# Fitting a minibinder to a mixed surface on ribosomal protein uS5

How do you cover a greasy patch when charged side chains surround it? That was the problem on our target, small ribosomal subunit protein uS5, where valines, isoleucines and phenylalanines lay among arginines and glutamates. A 65-residue helical minibinder had to accommodate both kinds of chemistry.

The structures and binding outcomes you will meet here were all computed, with no affinity measurement behind them.

Our target sequence: MPEQIDGNKLDLEERVVTINRVAKVVKGGRRFRFTALVVVGDKNGHVGFGTGKAQEVPDAIRKAVEDAKKNMVLVPTVDTTIPHTVVGHFGGGEILLKPASAGSGVTAGGPVRAVLELAGVADVSSKSLGSNTPINMVRATIDGIKQLKNAEDVAKLRGKTVEELLG

Our starting binder: RPKMTEVVDKVEKKYKKKIEKNEDFKHEMHFLKEMAKVVDKNKEEELYKILNKWIKEIIEEVEAQ

Backbone model:
């Protein structure tokens, strides 16, 4: 398999972003099905998200965690922040991510904050420019993360050393 | 903010008679209790909003009995 990151080998924290329920009318009464959106991360540059569906809330979360472990990505960082500004897109979701100075903290709405914090980003500014549906916000944030270039790559493109780029 | 597990327990206590007589309400109370544990652990505003909506819905259904 071409997957680069095995979430089962990481020391992961989990955060439940949202849980939805759907009622179904069946013979004999009403049944519920739950969906969970979970973000997992090691606070050391690796973060993933997943979804799970089940007839019980804990089962939906467990399935979402297992799904998230299969979808881990690396978040490039420079010191405590991201290397450069990006805009992530997914469906109606549109998330602006900007580097922030040390001590600024994570400025983000809940779904976006879960991704950034569990990735281990300490300082970052963000803004939702589109849909605030949690799954779209999470997916758009991941899309933005995938556009990030590490400091070495940026320095190379500009003909500078990493030190010259960071000042 | 109060612990949502405590809030859900108080709702169950207040409507005990109607809940005990209705399997659908007992089933839904089970889910509210499990969700409250999730909310208390994660403390995300979105989860609080969702749980409060579910609580309001069951109260309305119980009171309509």

At the outset, the binder's second and third helices lay against the target's strands and the neighbouring loop and helix. Each step was made on the working design, meaning the best variant so far, and compared with it.

## Step 1: M35→P, E44→R and W54→E

With M35→P, E44→R and W54→E, predicted binding was far weaker, and the starting design stayed. Binder M35 had rested on target I19, E44 had formed a salt bridge with target R15, and W54 had covered target R21 and F34. The variant had no reliable placement. Proline tends to break a helix, and glutamate lacks tryptophan's broad face, so both were plausible causes, though neither was tested alone.

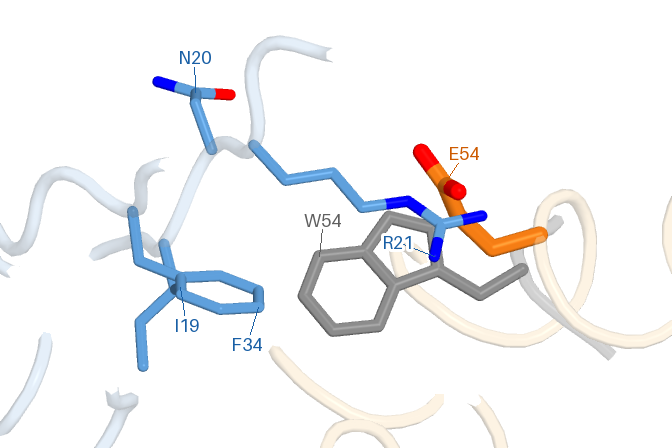
W54→E is overlaid on the earlier pose, with the old side chain gray, the new one orange, and target I19, N20, R21 and F34 blue. These views use one predicted model apiece and draw its polar contacts as dashes; only those that persist from model to model count as bonds in the text.

## Step 2: D24→G, E28→A and N42→E

Combining D24→G, E28→A and N42→E greatly weakened predicted binding and was not kept. Binder D24 had only grazed the target, but E28 had paired with target R21 and R30, and N42 had hydrogen-bonded to the backbone of target V16. No convincing complex emerged. Lost polar contacts may have mattered, as may a flexible glycine within a helix.

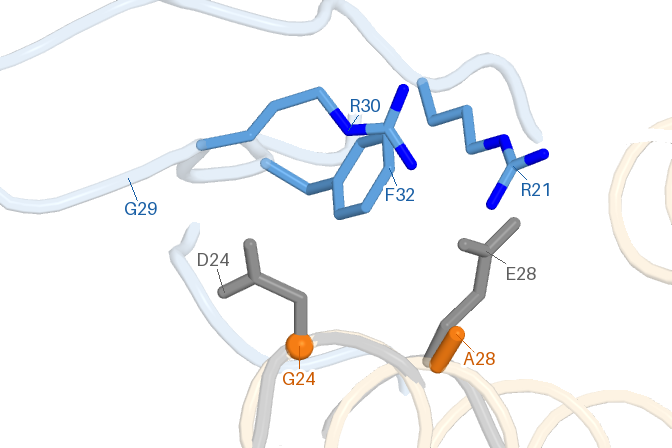
E28→A and D24→G are overlaid on the earlier pose beside target R21, G29, R30 and F32.

## Step 3: V38→F

V38→F alone made predicted binding much weaker, so valine stayed. From the binder's second helix it had nestled against target V16 and I61, whereas the phenylalanine variant could not be placed with confidence. Notice that both side chains are hydrophobic: the likely trouble was a ring too large for the space.

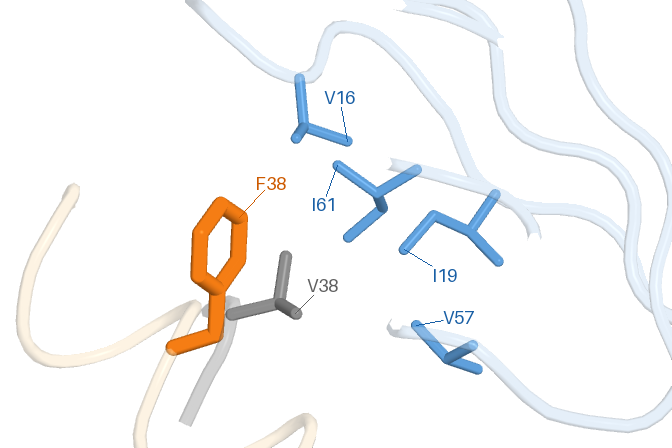
V38→F appears with target V16, I19, V57 and I61.

## Step 4: F31→Y, E34→Q and E61→D

After F31→Y, E34→Q and E61→D, predicted binding was stronger, and this became the working design. Binder Y31 kept the old ring's contacts with target F32 and F34, though not with E56. Binder Q34 still met target P58 and added hydrogen bonds to target E56 and the V57 backbone. Meanwhile, the shorter D61 gave up a salt bridge to target R30, against which binder D24 now settled. Replacing an acid with an amide near a target glutamate may have helped, but we cannot divide the credit.

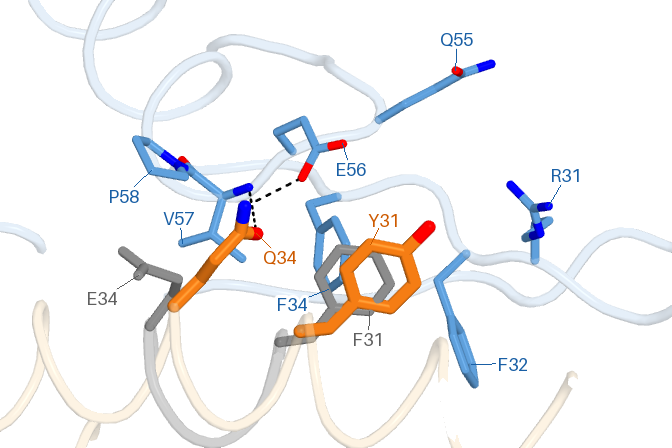
F31→Y and E34→Q are shown near target F32, F34, E56, V57 and P58.

## Step 5: D24→S, H27→W and L47→F

D24→S, H27→W and L47→F left predicted binding far weaker and were dropped. Binder D24 had held target G29 and R30, H27 had hydrogen-bonded to target R31, and L47 had lain on a target strand. Now the binder sat differently, with W27 against target K149 and L157, F47 against target H84, and S24 without a lasting partner. The larger rings perhaps fitted the original site poorly.

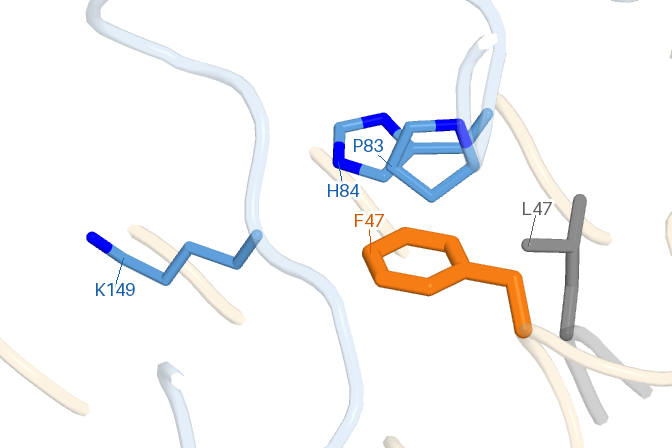
L47→F is shown near target P83, H84 and K149, with the old binder overlaid on the new pose.

## Step 6: E28→F and E44→Y

Pairing E28→F with E44→Y gave much weaker predicted binding, and both glutamates stayed. Binder E28 had bridged to target R21 and R30 while touching F32, and E44, in a binder loop, had sat by target R15. The variant's position was uncertain, so crowding by the new rings was only a possible explanation.

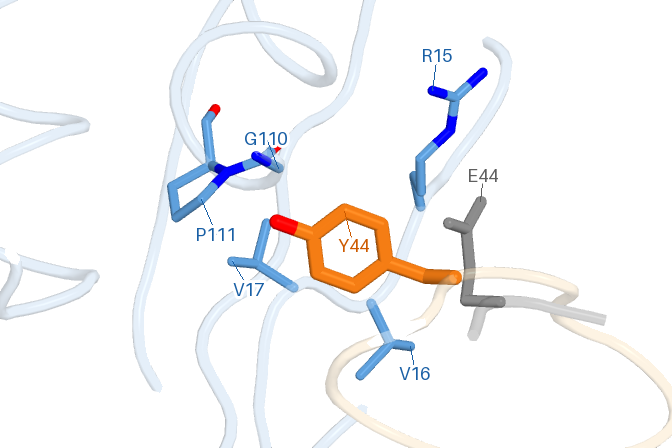
E44→Y appears with target R15, V16, V17, G110 and P111.

## Step 7: N42→Y and D61→E

N42→Y and D61→E strengthened predicted binding, and both entered the working design. Where binder N42 had simply touched target V16, tyrosine also reached target I61 and hydrogen-bonded to target E14. Binder E61 recovered its salt bridge with target R30, and L47 picked up target I19. Tyrosine seemed suited to this border, offering a ring to the greasy residues and a hydroxyl to the acid, although the restored bridge could also have contributed.

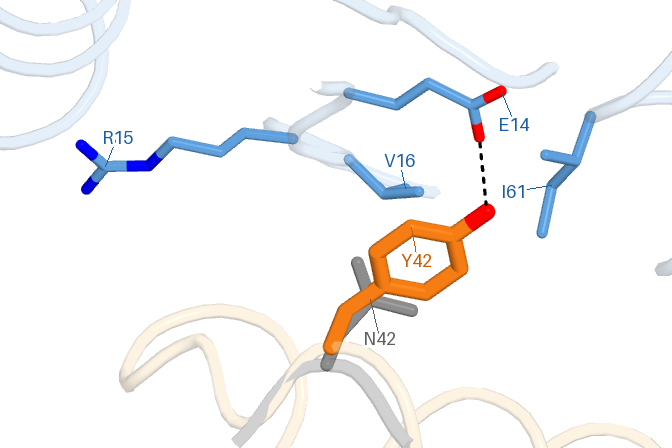
N42→Y is shown beside target E14, R15, V16 and I61.

## Step 8: H27→N

With H27→N, predicted binding was about the same, so histidine remained. It had leaned on target R31 and hydrogen-bonded to it, while asparagine bonded to the backbone of target R30. One polar contact apparently stood in for another.

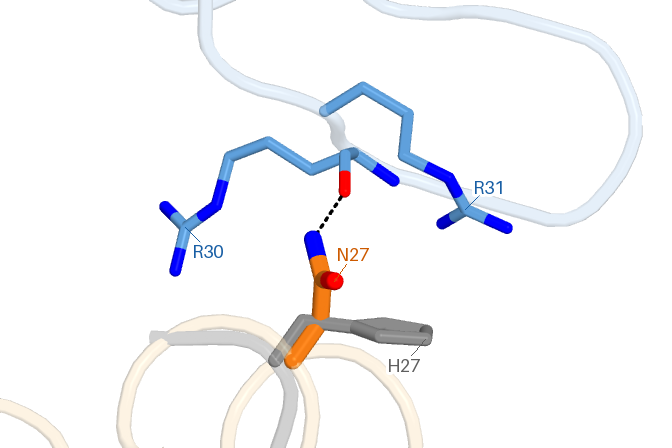
H27→N appears beside target R30 and R31.

## Step 9: Y31→D

Y31→D produced stronger predicted binding and was carried forward. Tyrosine had touched target F32 and F34; aspartate kept only F34. Binder W54 gained contact with target V57, but hydrogen bonds disappeared between binder H30 and target E56, and between binder Q34 and the target V57 backbone. These contacts did not readily explain the gain, but the position evidently needed no ring.

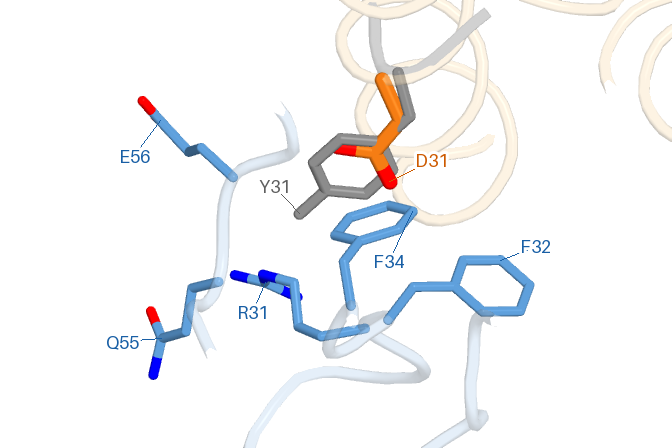
Y31→D is shown among target R31, F32, F34, Q55 and E56.

## Step 10: K53→E

Reversing a charge with K53→E left predicted binding essentially unchanged, and lysine stayed. Neither side chain at this third-helix position made lasting contact with the target, which probably explained the indifference.

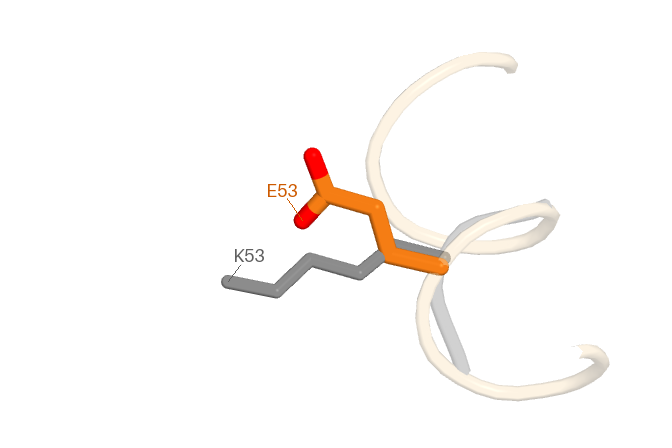
K53→E appears with no target residue near enough to draw.

## Step 11: Q34→Y and E44→I

Following Q34→Y and E44→I, predicted binding was much weaker, and neither was retained. Binder Y34 still touched target P58 but lacked glutamine's hydrogen bond to target E56. Binder I44 stayed against target R15, while L47 lost target I19. The missing hydrogen bond was a reasonable suspect, as was a greasy side chain in the loop.

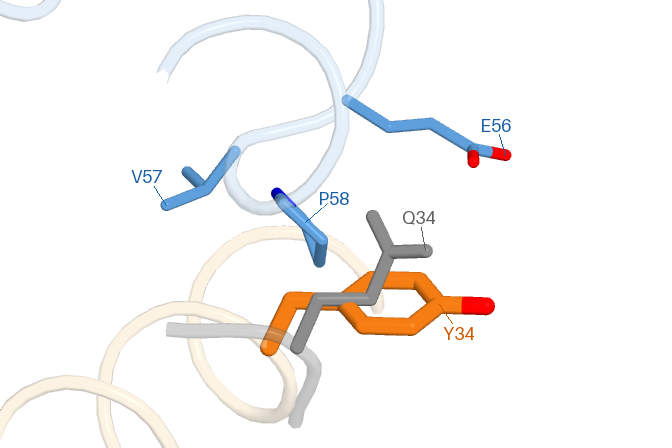
Q34→Y is shown with target E56, V57 and P58.

## Step 12: M35→L and L47→W

M35→L with L47→W sharply weakened predicted binding, leaving the working design as it was. Binder M35 and L47 had both met target I19, with L47 also covering target V16. No dependable arrangement was found afterwards. Branching at 35 or bulk at 47 may have spoiled a close fit.

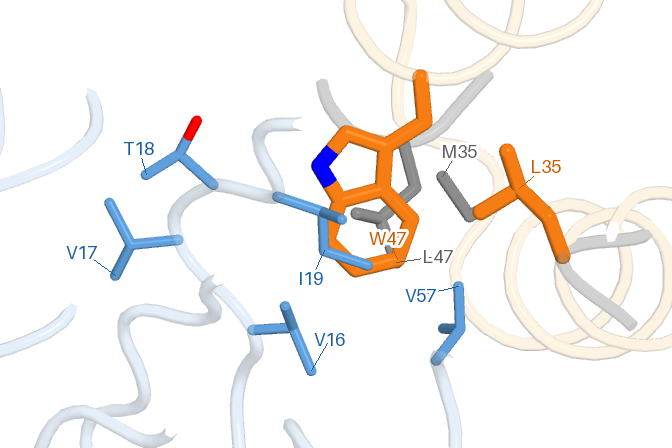
L47→W and M35→L appear with target V16, V17, T18, I19 and V57.

## Step 13: F25→L and H27→N

Under F25→L and H27→N, predicted binding hardly moved, and neither was adopted. Binder position 25 had no persistent target partner in either form. Asparagine at 27 touched target R31 without histidine's hydrogen bond, again suggesting that this bond was dispensable.

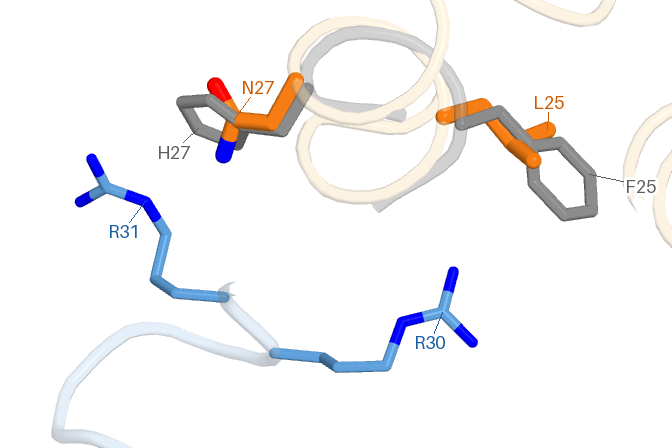
H27→N and F25→L are shown with target R30 and R31.

## Step 14: V11→I, E28→Q and K41→Y

V11→I, E28→Q and K41→Y gave comparable predicted binding, so the working design stood. Binder positions 11 and 41 had no steady hold on the target before or after. Binder Q28 stayed on target F32 but lost the salt bridges to target R21 and R30. Binder D24 then paired with that R30, perhaps compensating.

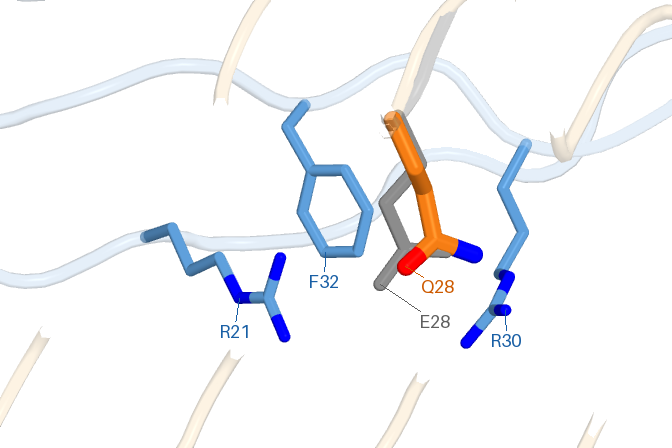
E28→Q appears beside target R21, R30 and F32.

## Step 15: E44→R and E57→N

E44→R and E57→N made little difference to predicted binding and were set aside. Binder R44 still lay against target R15, now bringing like charges together. Binder N57 only brushed target R21, where glutamate had formed a salt bridge, and D24 lost contact with target G29. You might have expected a penalty, and the contacts did not explain its absence.

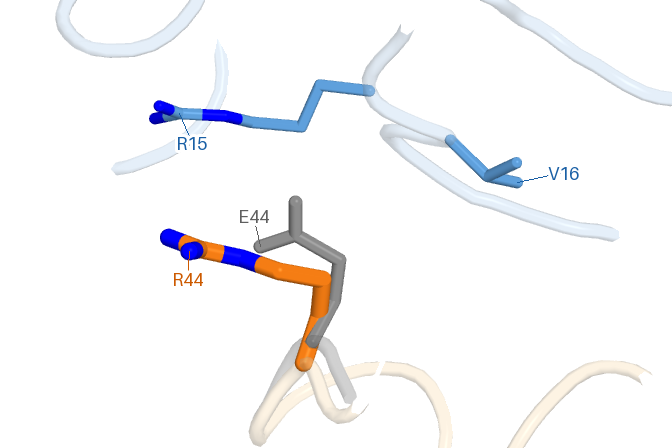
E44→R is shown next to target R15 and V16.

## Step 16: E44→Q, W54→Y and E61→W

With E44→Q, W54→Y and E61→W, predicted binding became far weaker, and the variant was discarded. Binder W54 had spread across target I19, R21, F34 and V57; tyrosine lay only against R21, though it hydrogen-bonded to the target backbone at I19 and R21. Binder Q44 added a backbone bond to target V16. Target R30 touched the new W61 but lost its salt bridges to binder positions 28 and 61. The added hydrogen bonds apparently could not repay the lost packing and charge pairing.

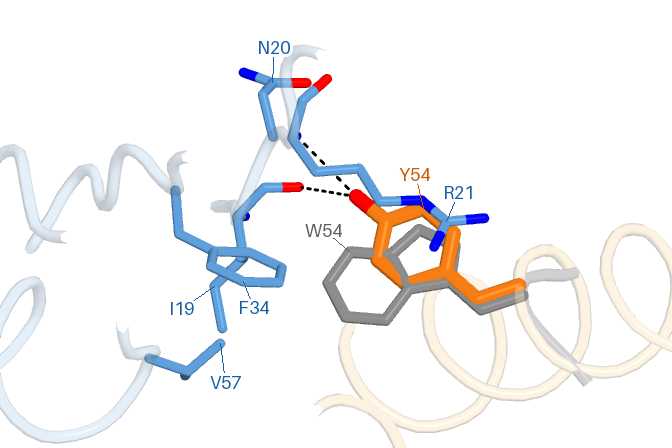
W54→Y appears with target I19, N20, R21, F34 and V57.

## F31→D, E34→Q and N42→Y together

The best design overall came from step 9. It differed from the start by F31→D, E34→Q and N42→Y, and its predicted binding was far stronger, with a confidently modelled interface.

Its sequence: RPKMTEVVDKVEKKYKKKIEKNEDFKHEMHDLKQMAKVVDKYKEEELYKILNKWIKEIIEEVEAQ

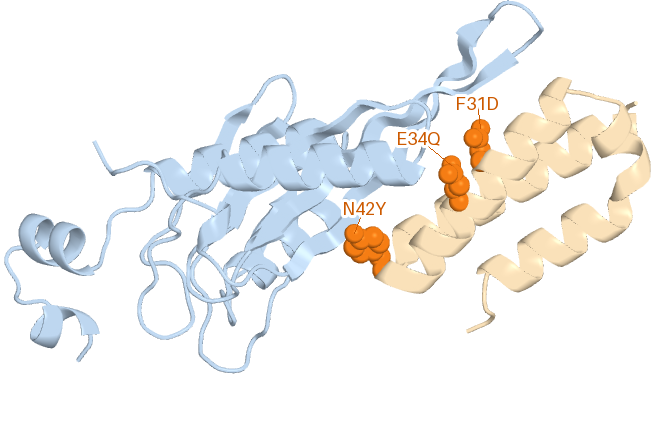
The whole final complex shows the target in pale blue and the binder in pale orange, with side chains that differ from the start as orange spheres.

So what did this target want? The predictions favored a closely fitted hydrophobic centre, with binder M35, V38, L47 and W54 covering target V16, I19, F34, V57 and I61. Around it, they favored a small aspartate at binder position 31, an amide at 34 facing target E56, and tyrosine at 42 reaching target E14, although only the aspartate was tested alone. Binder acids at 28, 57 and 61 met target R21 and R30, but not every salt bridge appeared necessary.

Above all, the predictions favored keeping position 38 small. With less certainty, because the changes came in groups, they argued against proline at 35, aromatic rings at 28, 34, 47 or 61, and giving up the broad tryptophan at 54.